Scientist: The target is an RNA-binding protein from Bacillaceae, or possibly one domain of it: MHQLKTVEPYFAAVVRGDKTFEVRKFDRDYQIGDFLDLVHYNPETNQLGKRVTRRITYMLTDQPYVPEGYVILGMVDDVIAIPF

The starting binder is an antibody Fv: VH: EVQLVESGAEVKKPGASVKVSCKASGYTFTNPEMHWVRQAPGQRLEWMGWIEINSGRTKYSQKFQDRVTITRDTSASTAYMELSSLRSEDTAIYYCARKDYDDVPVEAGLPDRSEIYWGQGTLVTVSS VL: QSALTQPASVSGSPGQSITISCTGTSSNIGRLDDVSWFQQHPGKAPKLMLYDVSVRASGVSSRFSGSKSGNTASLTISGLQAEDEADYYCSSRTLSSKYVFGGGTKLTVL

Computed backbone of the complex, before any changes:
Amino acid sequence: MHQLKTVEPYFAAVVRGDKTFEVRKFDRDYQIGDFLDLVHYNPETNQLGKRVTRRITYMLTDQPYVPEGYVILGMVDDVIAIPF
Amino acid sequence: EVQLVESGAEVKKPGASVKVSCKASGYTFTNPEMHWVRQAPGQRLEWMGWIEINSGRTKYSQKFQDRVTITRDTSASTAYMELSSLRSEDTAIYYCARKDYDDVPVEAGLPDRSEIYWGQGTLVTVSS
Amino acid sequence: QSALTQPASVSGSPGQSITISCTGTSSNIGRLDDVSWFQQHPGKAPKLMLYDVSVRASGVSSRFSGSKSGNTASLTISGLQAEDEADYYCSSRTLSSKYVFGGGTKLTVL
């Protein structure tokens, strides 16, 4: 489980299901099948709030589409995830 | 602030094992990597492996993977490195190092906190 | 094995600028921005100077700066001072989430 701070407006978009990816620094051992614990974060107050869980289904690092040192994590709500 | 305190110096005979502990104090939000890095006298730093504290997932250097085991006790905020089948060339200072993750969203442009903290080092001497 | 390449030694006079190189591959420095620089004085643990290629650690002087181009990272120390005399190591994460260190560079201040 990777814990990630998530700020507005991106947190709300993830909760609604509109945002199905995360753009993050590739600074840890992300693996397909790992879970993301996306935690609402208010940078003005340094307070954490609600959490949602997503599962990594795809990782994109290919240059030039992703900046060097970054990863795009494609993710699903685990309740609706169907392996084939 | 994160502080790392390692166990005391050890003297071992060839063929024995050693287990070094590293106790962390101070807390961050993230699930840190606890690394083990050694330095033989007058030699360079040499990465041995890491453990992700909350999951217990490990990665090892190919050089050490057959002899090193890294574990943790989350209730004690302590990581351990055990090196088996000791030889005289294993005489070194063994450091723990904690790498915190950057959890800040890229698009928010907030300050970065990917700092690395080092323990004081544990001298392990292997002699007959 | 996949060590990062650093010059064995570098020297400079007080007040000058020096640069220490750290060369890796497209599977570490060339692909990831996960380069750290450590200063080590004799008998002491390493101290983090820079992380993420160019970000100064807390309390580190603005005389220390970092950059990279292709597979080579660089540490630059401006306004060289006697206390800067130390060993300097680079490290990088690899795409397999292993880590590699450079062989170290001895900086002498003349």
């Amino acid at each position: 489980m990777h814990q990630l701070k998530t700020v507005e407006p991106y947190f709300a978009a993830v909760v609604r299901g509109d945002k199905t990816f995360e753009v993050r620094k590739f600074d840890r051992d992300y693996q397909i099948g790992d879970f993301l614990d996306l935690v609402h974060y208010n940078p003005e107050t340094n307070q954490l709030g609600k959490r949602v869980t997503r599962r990594i289904t795809y990782m994109l690092t290919d240059q030039p589409y992703v900046p060097e040192g970054y990863v795009i994590l494609g993710m699903v709500d685990d309740v609706i995830a169907i392996p084939f | 602030e994160v502080q790392l305190v390692e166990s005391g110096a050890e003297v071992k005979k060839p063929g024995a094992s050693v287990k070094v502990s590293c106790k962390a104090s101070g807390y961050t939000f993230t699930n840190p990597e606890m690394h083990w890095v050694r330095q033989a006298p007058g030699q360079r730093l040499e990465w041995m492996g890491w453990i992700e504290i909350n999951s217990g997932r490990t990665k090892y250097s190919q050089k050490f993977q057959d002899r090193v085991t890294i574990t943790r006790d989350t209730s004690a905020s302590t990581a351990y490195m055990e090196l088996s089948s000791l030889r005289s060339e294993d005489t070194a200072i063994y450091y723990c190092a904690r790498k915190d993750y950057d959890d800040v969203p890229v698009e928010a442009g907030l300050p970065d906190r990917s700092e690395i903290y080092w323990g004081q080092g544990t001298l392990v001497t292997v002699s007959s | 094995q996949s060590a990062l390449t650093q010059p064995a030694s570098v020297s400079g006079s007080p007040g000058q600028s020096i640069t220490i190189s750290c060369t890796g591959t497209s599977s570490n420095i060339g692909r990831l921005d996960d380069v750290s620089w450590f200063q080590q004085h004799p008998g002491k643990a390493p101290k983090l100077m820079l992380y993420d290629v160019s970000v100064r650690a807390s309390g580190v002087s603005s005389r220390f700066s970092g950059s990279k181009s292709g597979n080579t990272a660089s540490l630059t120390i401006s306004g060289l001072q006697a206390e800067d005399e130390a060993d300097y190591y680079c490290s990088s994460r690899t795409l397999s989430s292993k880590y590699v260190f450079g062989g170290g560079t001895k900086l002498t201040v003349l």

Where do they meet?

Colleague: I'll use HC and LC for the heavy and light chains, numbered sequentially along each; residues without a prefix are the target's. HC F29 rests on the Q3–K5 strand, V39 and L48. HC CDR3 reaches across K5, V7, Y10 and R24. Both chains contact the F26–D29 loop, and LC CDR1 meets T61 and G69. Every structure and binding effect here is a computed estimate, not a measurement.

Scientist: Give a verdict on HC Y101F/D102E/E107P with LC R93W: tighter, looser or the same?

Colleague: Looser, by prediction. LC W93 lies against D27–D29 but lacks the arginine's hydrogen bonds to the F26 and R28 backbone. HC P107 loses the K19 salt bridge, HC E102 trades backbone hydrogen bonds to D27 and R28 for a salt bridge with K5, and HC F101 packs as before. No single substitution can be blamed.

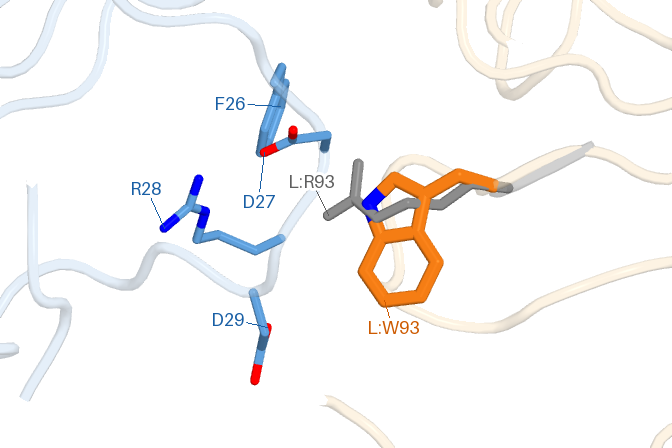
LC R93W beside F26–D29, with the old side chain gray, the new one orange and target residues blue. Dashes in these pictures mark polar contacts in a single prediction; the description keeps to bonds found in a majority of the models.

Scientist: Does the antibody bind better with HC V106I and LC I29N/D33T/R93M?

Colleague: No, it is predicted to bind worse. HC I106 adds packing and a backbone hydrogen bond with V23, but LC M93 gives up the arginine's hydrogen bonds. LC N29 and LC T33 make little or no contact, and their loop loses bonds to T61 and G69 and packing on F26, which may outweigh the gain.

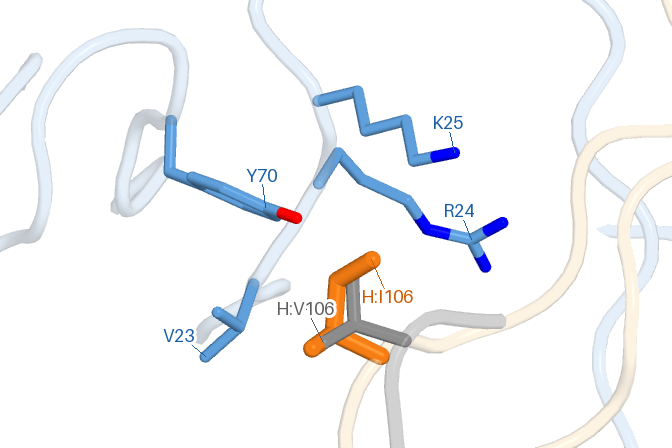
HC V106I with V23, R24, K25 and Y70.

Scientist: Does the LC R93G variant retain less affinity than the incumbent, still our starting design?

Colleague: Yes, far less in the prediction, with no reliable placement on the target. Glycine removes the whole side chain that lay along F26–R28 and makes the backbone more flexible; either could unsettle the interface.

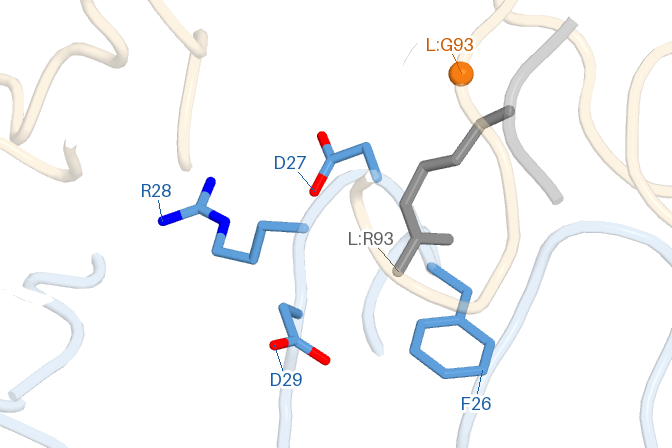
LC R93G with F26–D29.

Scientist: Would HC E52S/Y101H/S114T with LC R93K be worth keeping?

Colleague: No, computed binding declines. LC K93 keeps the positive charge but only grazes F26–R28, so charge alone seems insufficient there. HC H101 no longer packs on R28, while HC S52 and HC T114 lose contacts that were already faint.

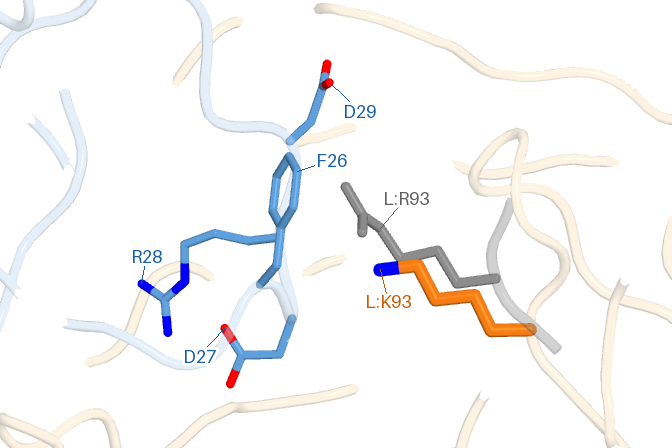
LC R93K with F26–D29.

Scientist: How does LC D33S look for binding?

Colleague: Unremarkable, with predicted binding unchanged. Serine removes a negative charge near E68, but it only brushes G69, and LC R31 loses its hydrogen bond to the T61 backbone. The effects may cancel.

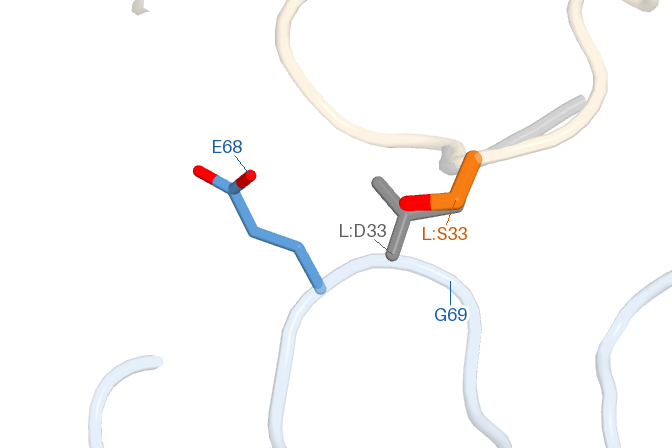
LC D33S with E68 and G69.

Scientist: Does binding get worse or better with HC K99Y/P105I/E107F and LC R31Y?

Colleague: Much worse, most likely, and the modelled complex is too uncertain to read. The substitutions remove LC R31, which bonded to T61 and G69, and the HC E107 salt bridge, while adding bulk to HC CDR3. Their shares can't be separated.

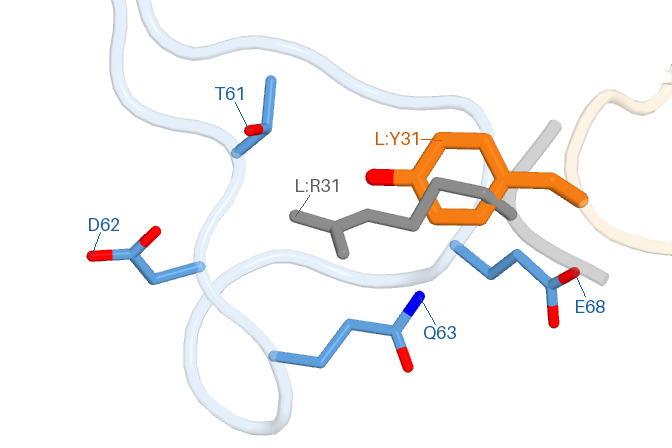
LC R31Y with T61, D62, Q63 and E68.

Scientist: Your verdict on HC F29M/K99F/D102S with LC R93Y?

Colleague: Far looser, as predicted, again without a trustworthy pose. The HC F29 ring on the Q3–K5 strand is replaced along with HC D102 and LC R93, which both bonded to the F26–R28 stretch. Disturbing both patches together may be too much.

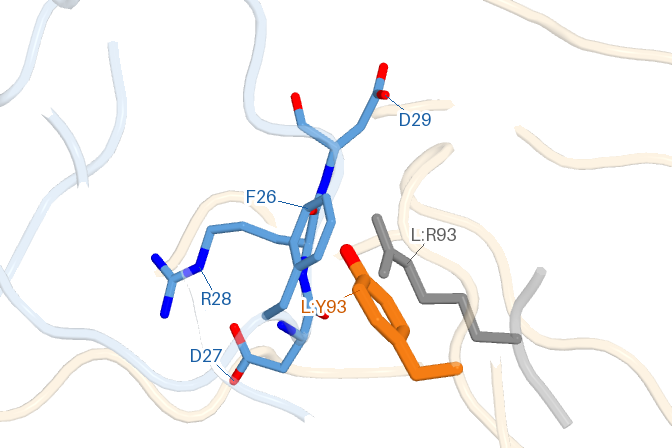
LC R93Y near F26–D29, with the variant laid onto the earlier design's pose.

Scientist: Does it bind better with HC E107F alone?

Colleague: No, the prediction is about the same. Phenylalanine loses the K19 salt bridge but keeps Y10 and adds V23, so nonpolar packing apparently compensates. This substitution alone therefore doesn't explain the earlier large drop that included it.

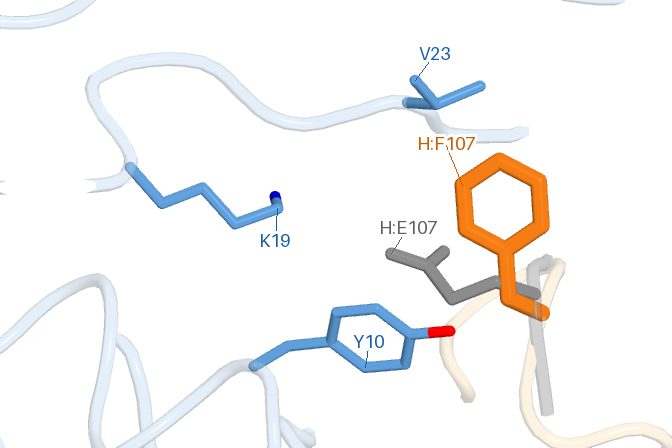
HC E107F with Y10, K19 and V23.

Scientist: Does HC R57Q/L110T with LC L32N/D33T retain less affinity than the incumbent?

Colleague: Yes, less is expected, and the antibody sits differently. The HC R57 salt bridges to D29 and D34 disappear, as does HC L110 packing on P43. LC N32 leaves F26 and hydrogen-bonds to the backbone of M1, G33 and F35, with LC T33 grazing M1. Those bonds belong to another pose, so they don't reinforce the original one.

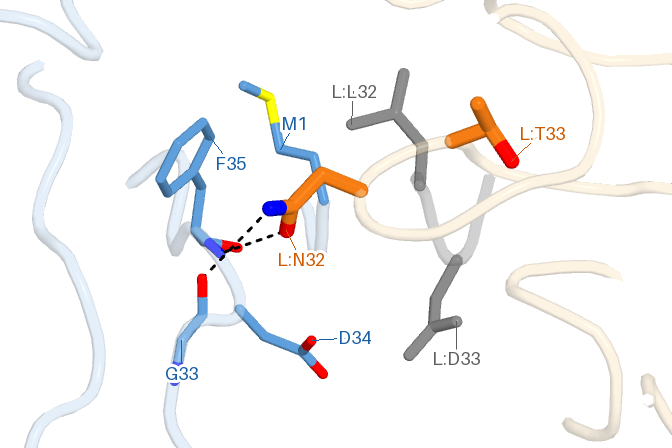
LC L32N/D33T with M1, G33, D34 and F35, with the old binder laid onto the new pose.

Scientist: If HC N31D were adopted, would it be worth keeping?

Colleague: Yes, predicted binding improves, and it becomes the incumbent. The asparagine only skimmed M1, whereas the aspartate hydrogen-bonds to Q3 through its own backbone. Since that bond doesn't use the side chain, the substitution may help by settling the loop against the strand.

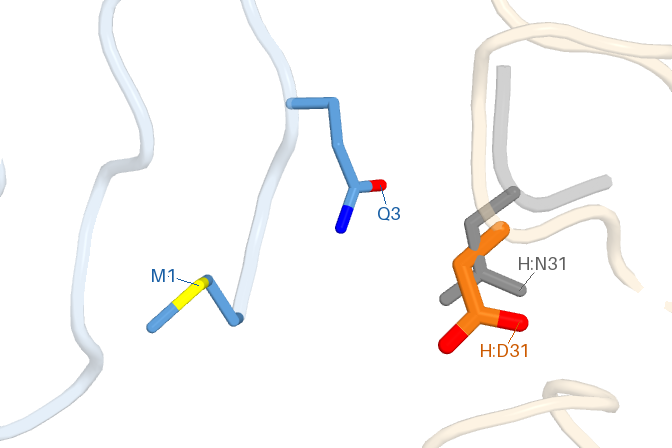
HC N31D with M1 and Q3.

Scientist: How does HC D103E look on that background?

Colleague: Neutral in the model, so it isn't kept. In this incumbent, HC D103 touches the target only lightly. The longer glutamate packs on R24 and bonds to the K25 backbone, but brings its charge close to D27, which may offset the gain.

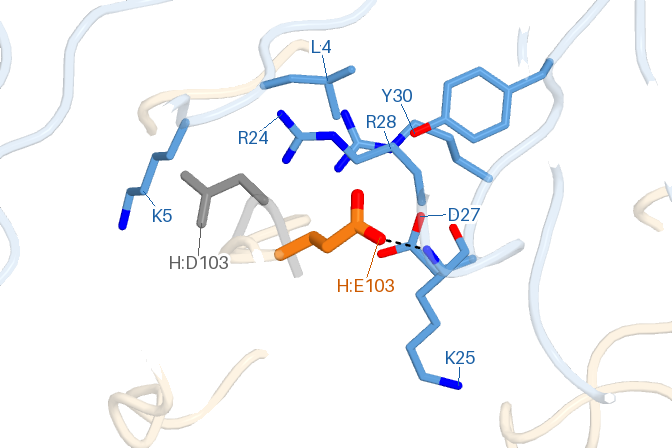
HC D103E among L4, K5, R24, K25, D27, R28 and Y30.

Scientist: Is binding worse or better with HC K99D/D102N/A108Y and LC D34T?

Colleague: Much worse, the prediction says. HC Y108 extends packing from V7 to T6 and Y10, but HC V106 comes off V23 and R24, and HC K59 loses its D29 salt bridge. The other substituted positions have little contact before or after. The loop may be displaced, though the contacts don't fully explain so large a drop.

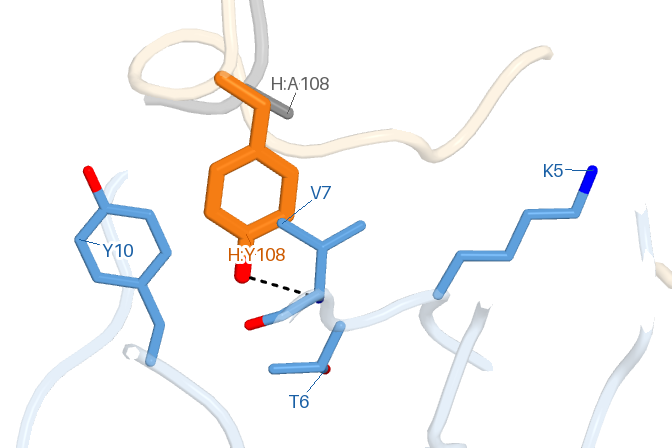
HC A108Y with K5, T6, V7 and Y10.

Scientist: Tighter, looser or the same with HC P105N?

Colleague: Tighter, as modelled, making it the new incumbent. The proline packed on R24. Asparagine forms a backbone-to-backbone hydrogen bond with K5, bonds to E22 and the V7 backbone, and packs on T6, V7 and Y10. It offers a backbone NH, which proline lacks, and a polar side chain. The earlier isoleucine offered only the NH, so both may matter, though that variant had other substitutions.

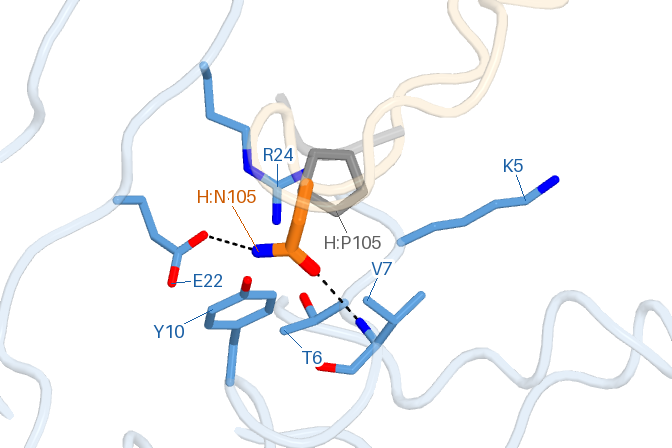
HC P105N among K5, T6, V7, Y10, E22 and R24.

Scientist: Does it bind better with HC N54D/A108S/D112S and LC R93M?

Colleague: Yes, better by prediction, and the whole set is carried forward. LC M93 loses the hydrogen bond to F26 but packs on D27 and R28, while HC K99 gains a bond to the D27 backbone. HC D54 makes no stable contact, and HC S108 and HC S112 only faint ones. The methionine also appeared in a poorer variant, so it seems tolerated here but can't take the credit.

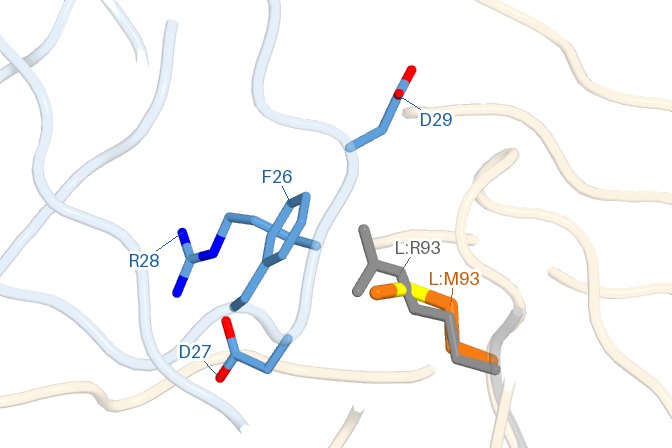
LC R93M with F26–D29.

Scientist: Does HC F29V/D102P/D103S/S108T retain less affinity than this incumbent?

Colleague: Yes, far less is predicted, and no dependable pose emerges. Here HC D102 pairs with K5 and HC D103 with R28, and both charges are removed. Proline also constrains the loop, and valine is much smaller than HC F29. Any of these could contribute.

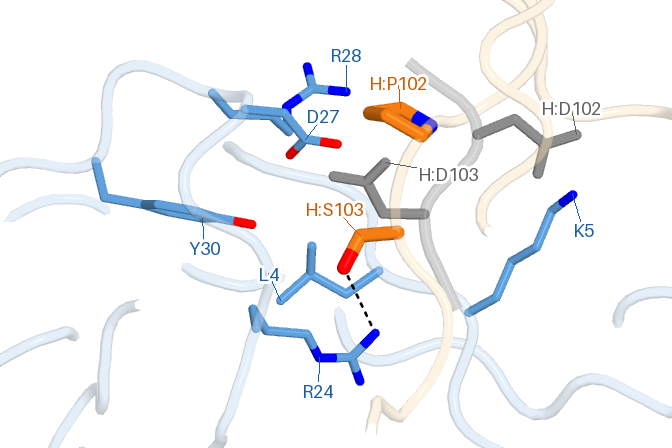
HC D102P/D103S with L4, K5, R24, D27, R28 and Y30.

Scientist: Would HC R113E be worth adopting?

Colleague: No, expected binding declines. Neither residue holds a contact with the target, so contacts don't explain it. Reversing the charge might alter the loop's shape or its longer-range electrostatics.

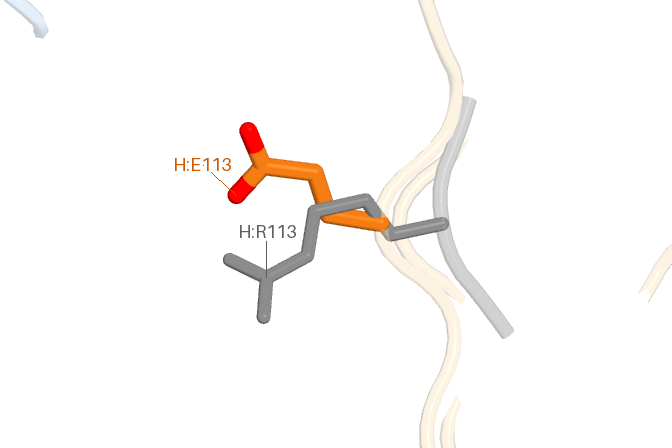
HC R113E, with no target residue close enough to be drawn.

Scientist: Which design comes out best overall?

Colleague: The one with HC N31D/N54D/P105N/A108S/D112S and LC R93M. It is predicted to bind far better than the start, with a confidently modelled interface: VH: EVQLVESGAEVKKPGASVKVSCKASGYTFTDPEMHWVRQAPGQRLEWMGWIEIDSGRTKYSQKFQDRVTITRDTSASTAYMELSSLRSEDTAIYYCARKDYDDVNVESGLPSRSEIYWGQGTLVTVSS VL: QSALTQPASVSGSPGQSITISCTGTSSNIGRLDDVSWFQQHPGKAPKLMLYDVSVRASGVSSRFSGSKSGNTASLTISGLQAEDEADYYCSSMTLSSKYVFGGGTKLTVL

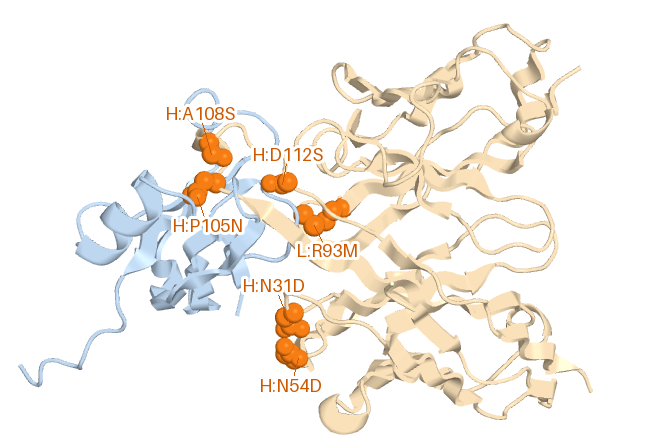
The whole final complex, with the target pale blue, the binder pale orange and side chains that differ from the start as orange spheres.

Scientist: So what does this target want from a binder?

Colleague: The predictions favor hydrogen bonding along the Q3–V7 stretch. The clearest gains come from aspartate at HC 31 and asparagine at HC 105, which also reaches E22. Around them, the best design keeps an aromatic ring at HC 29, a nonpolar side chain at HC 106 against V23, R24 and Y70, and acids at HC 102 and 103 facing K5 and R28. It uses arginines at HC 57 for D29 and D34 and at LC 31 for T61 and G69. Most of those supporting residues change only in groups, so their individual importance is inferred.

At D27 and R28, the predictions favor HC Y101 alongside a long side chain that packs from LC 93, either arginine or, in the final combination, methionine. There is some latitude: HC 107 accepts glutamate or phenylalanine, HC 103 either acid, and LC 33 aspartate or serine. They argue against glycine at LC 93, glutamate at HC 113, and replacing several well-connected residues at once. Extra local contacts seem of little use when neighboring residues lose theirs.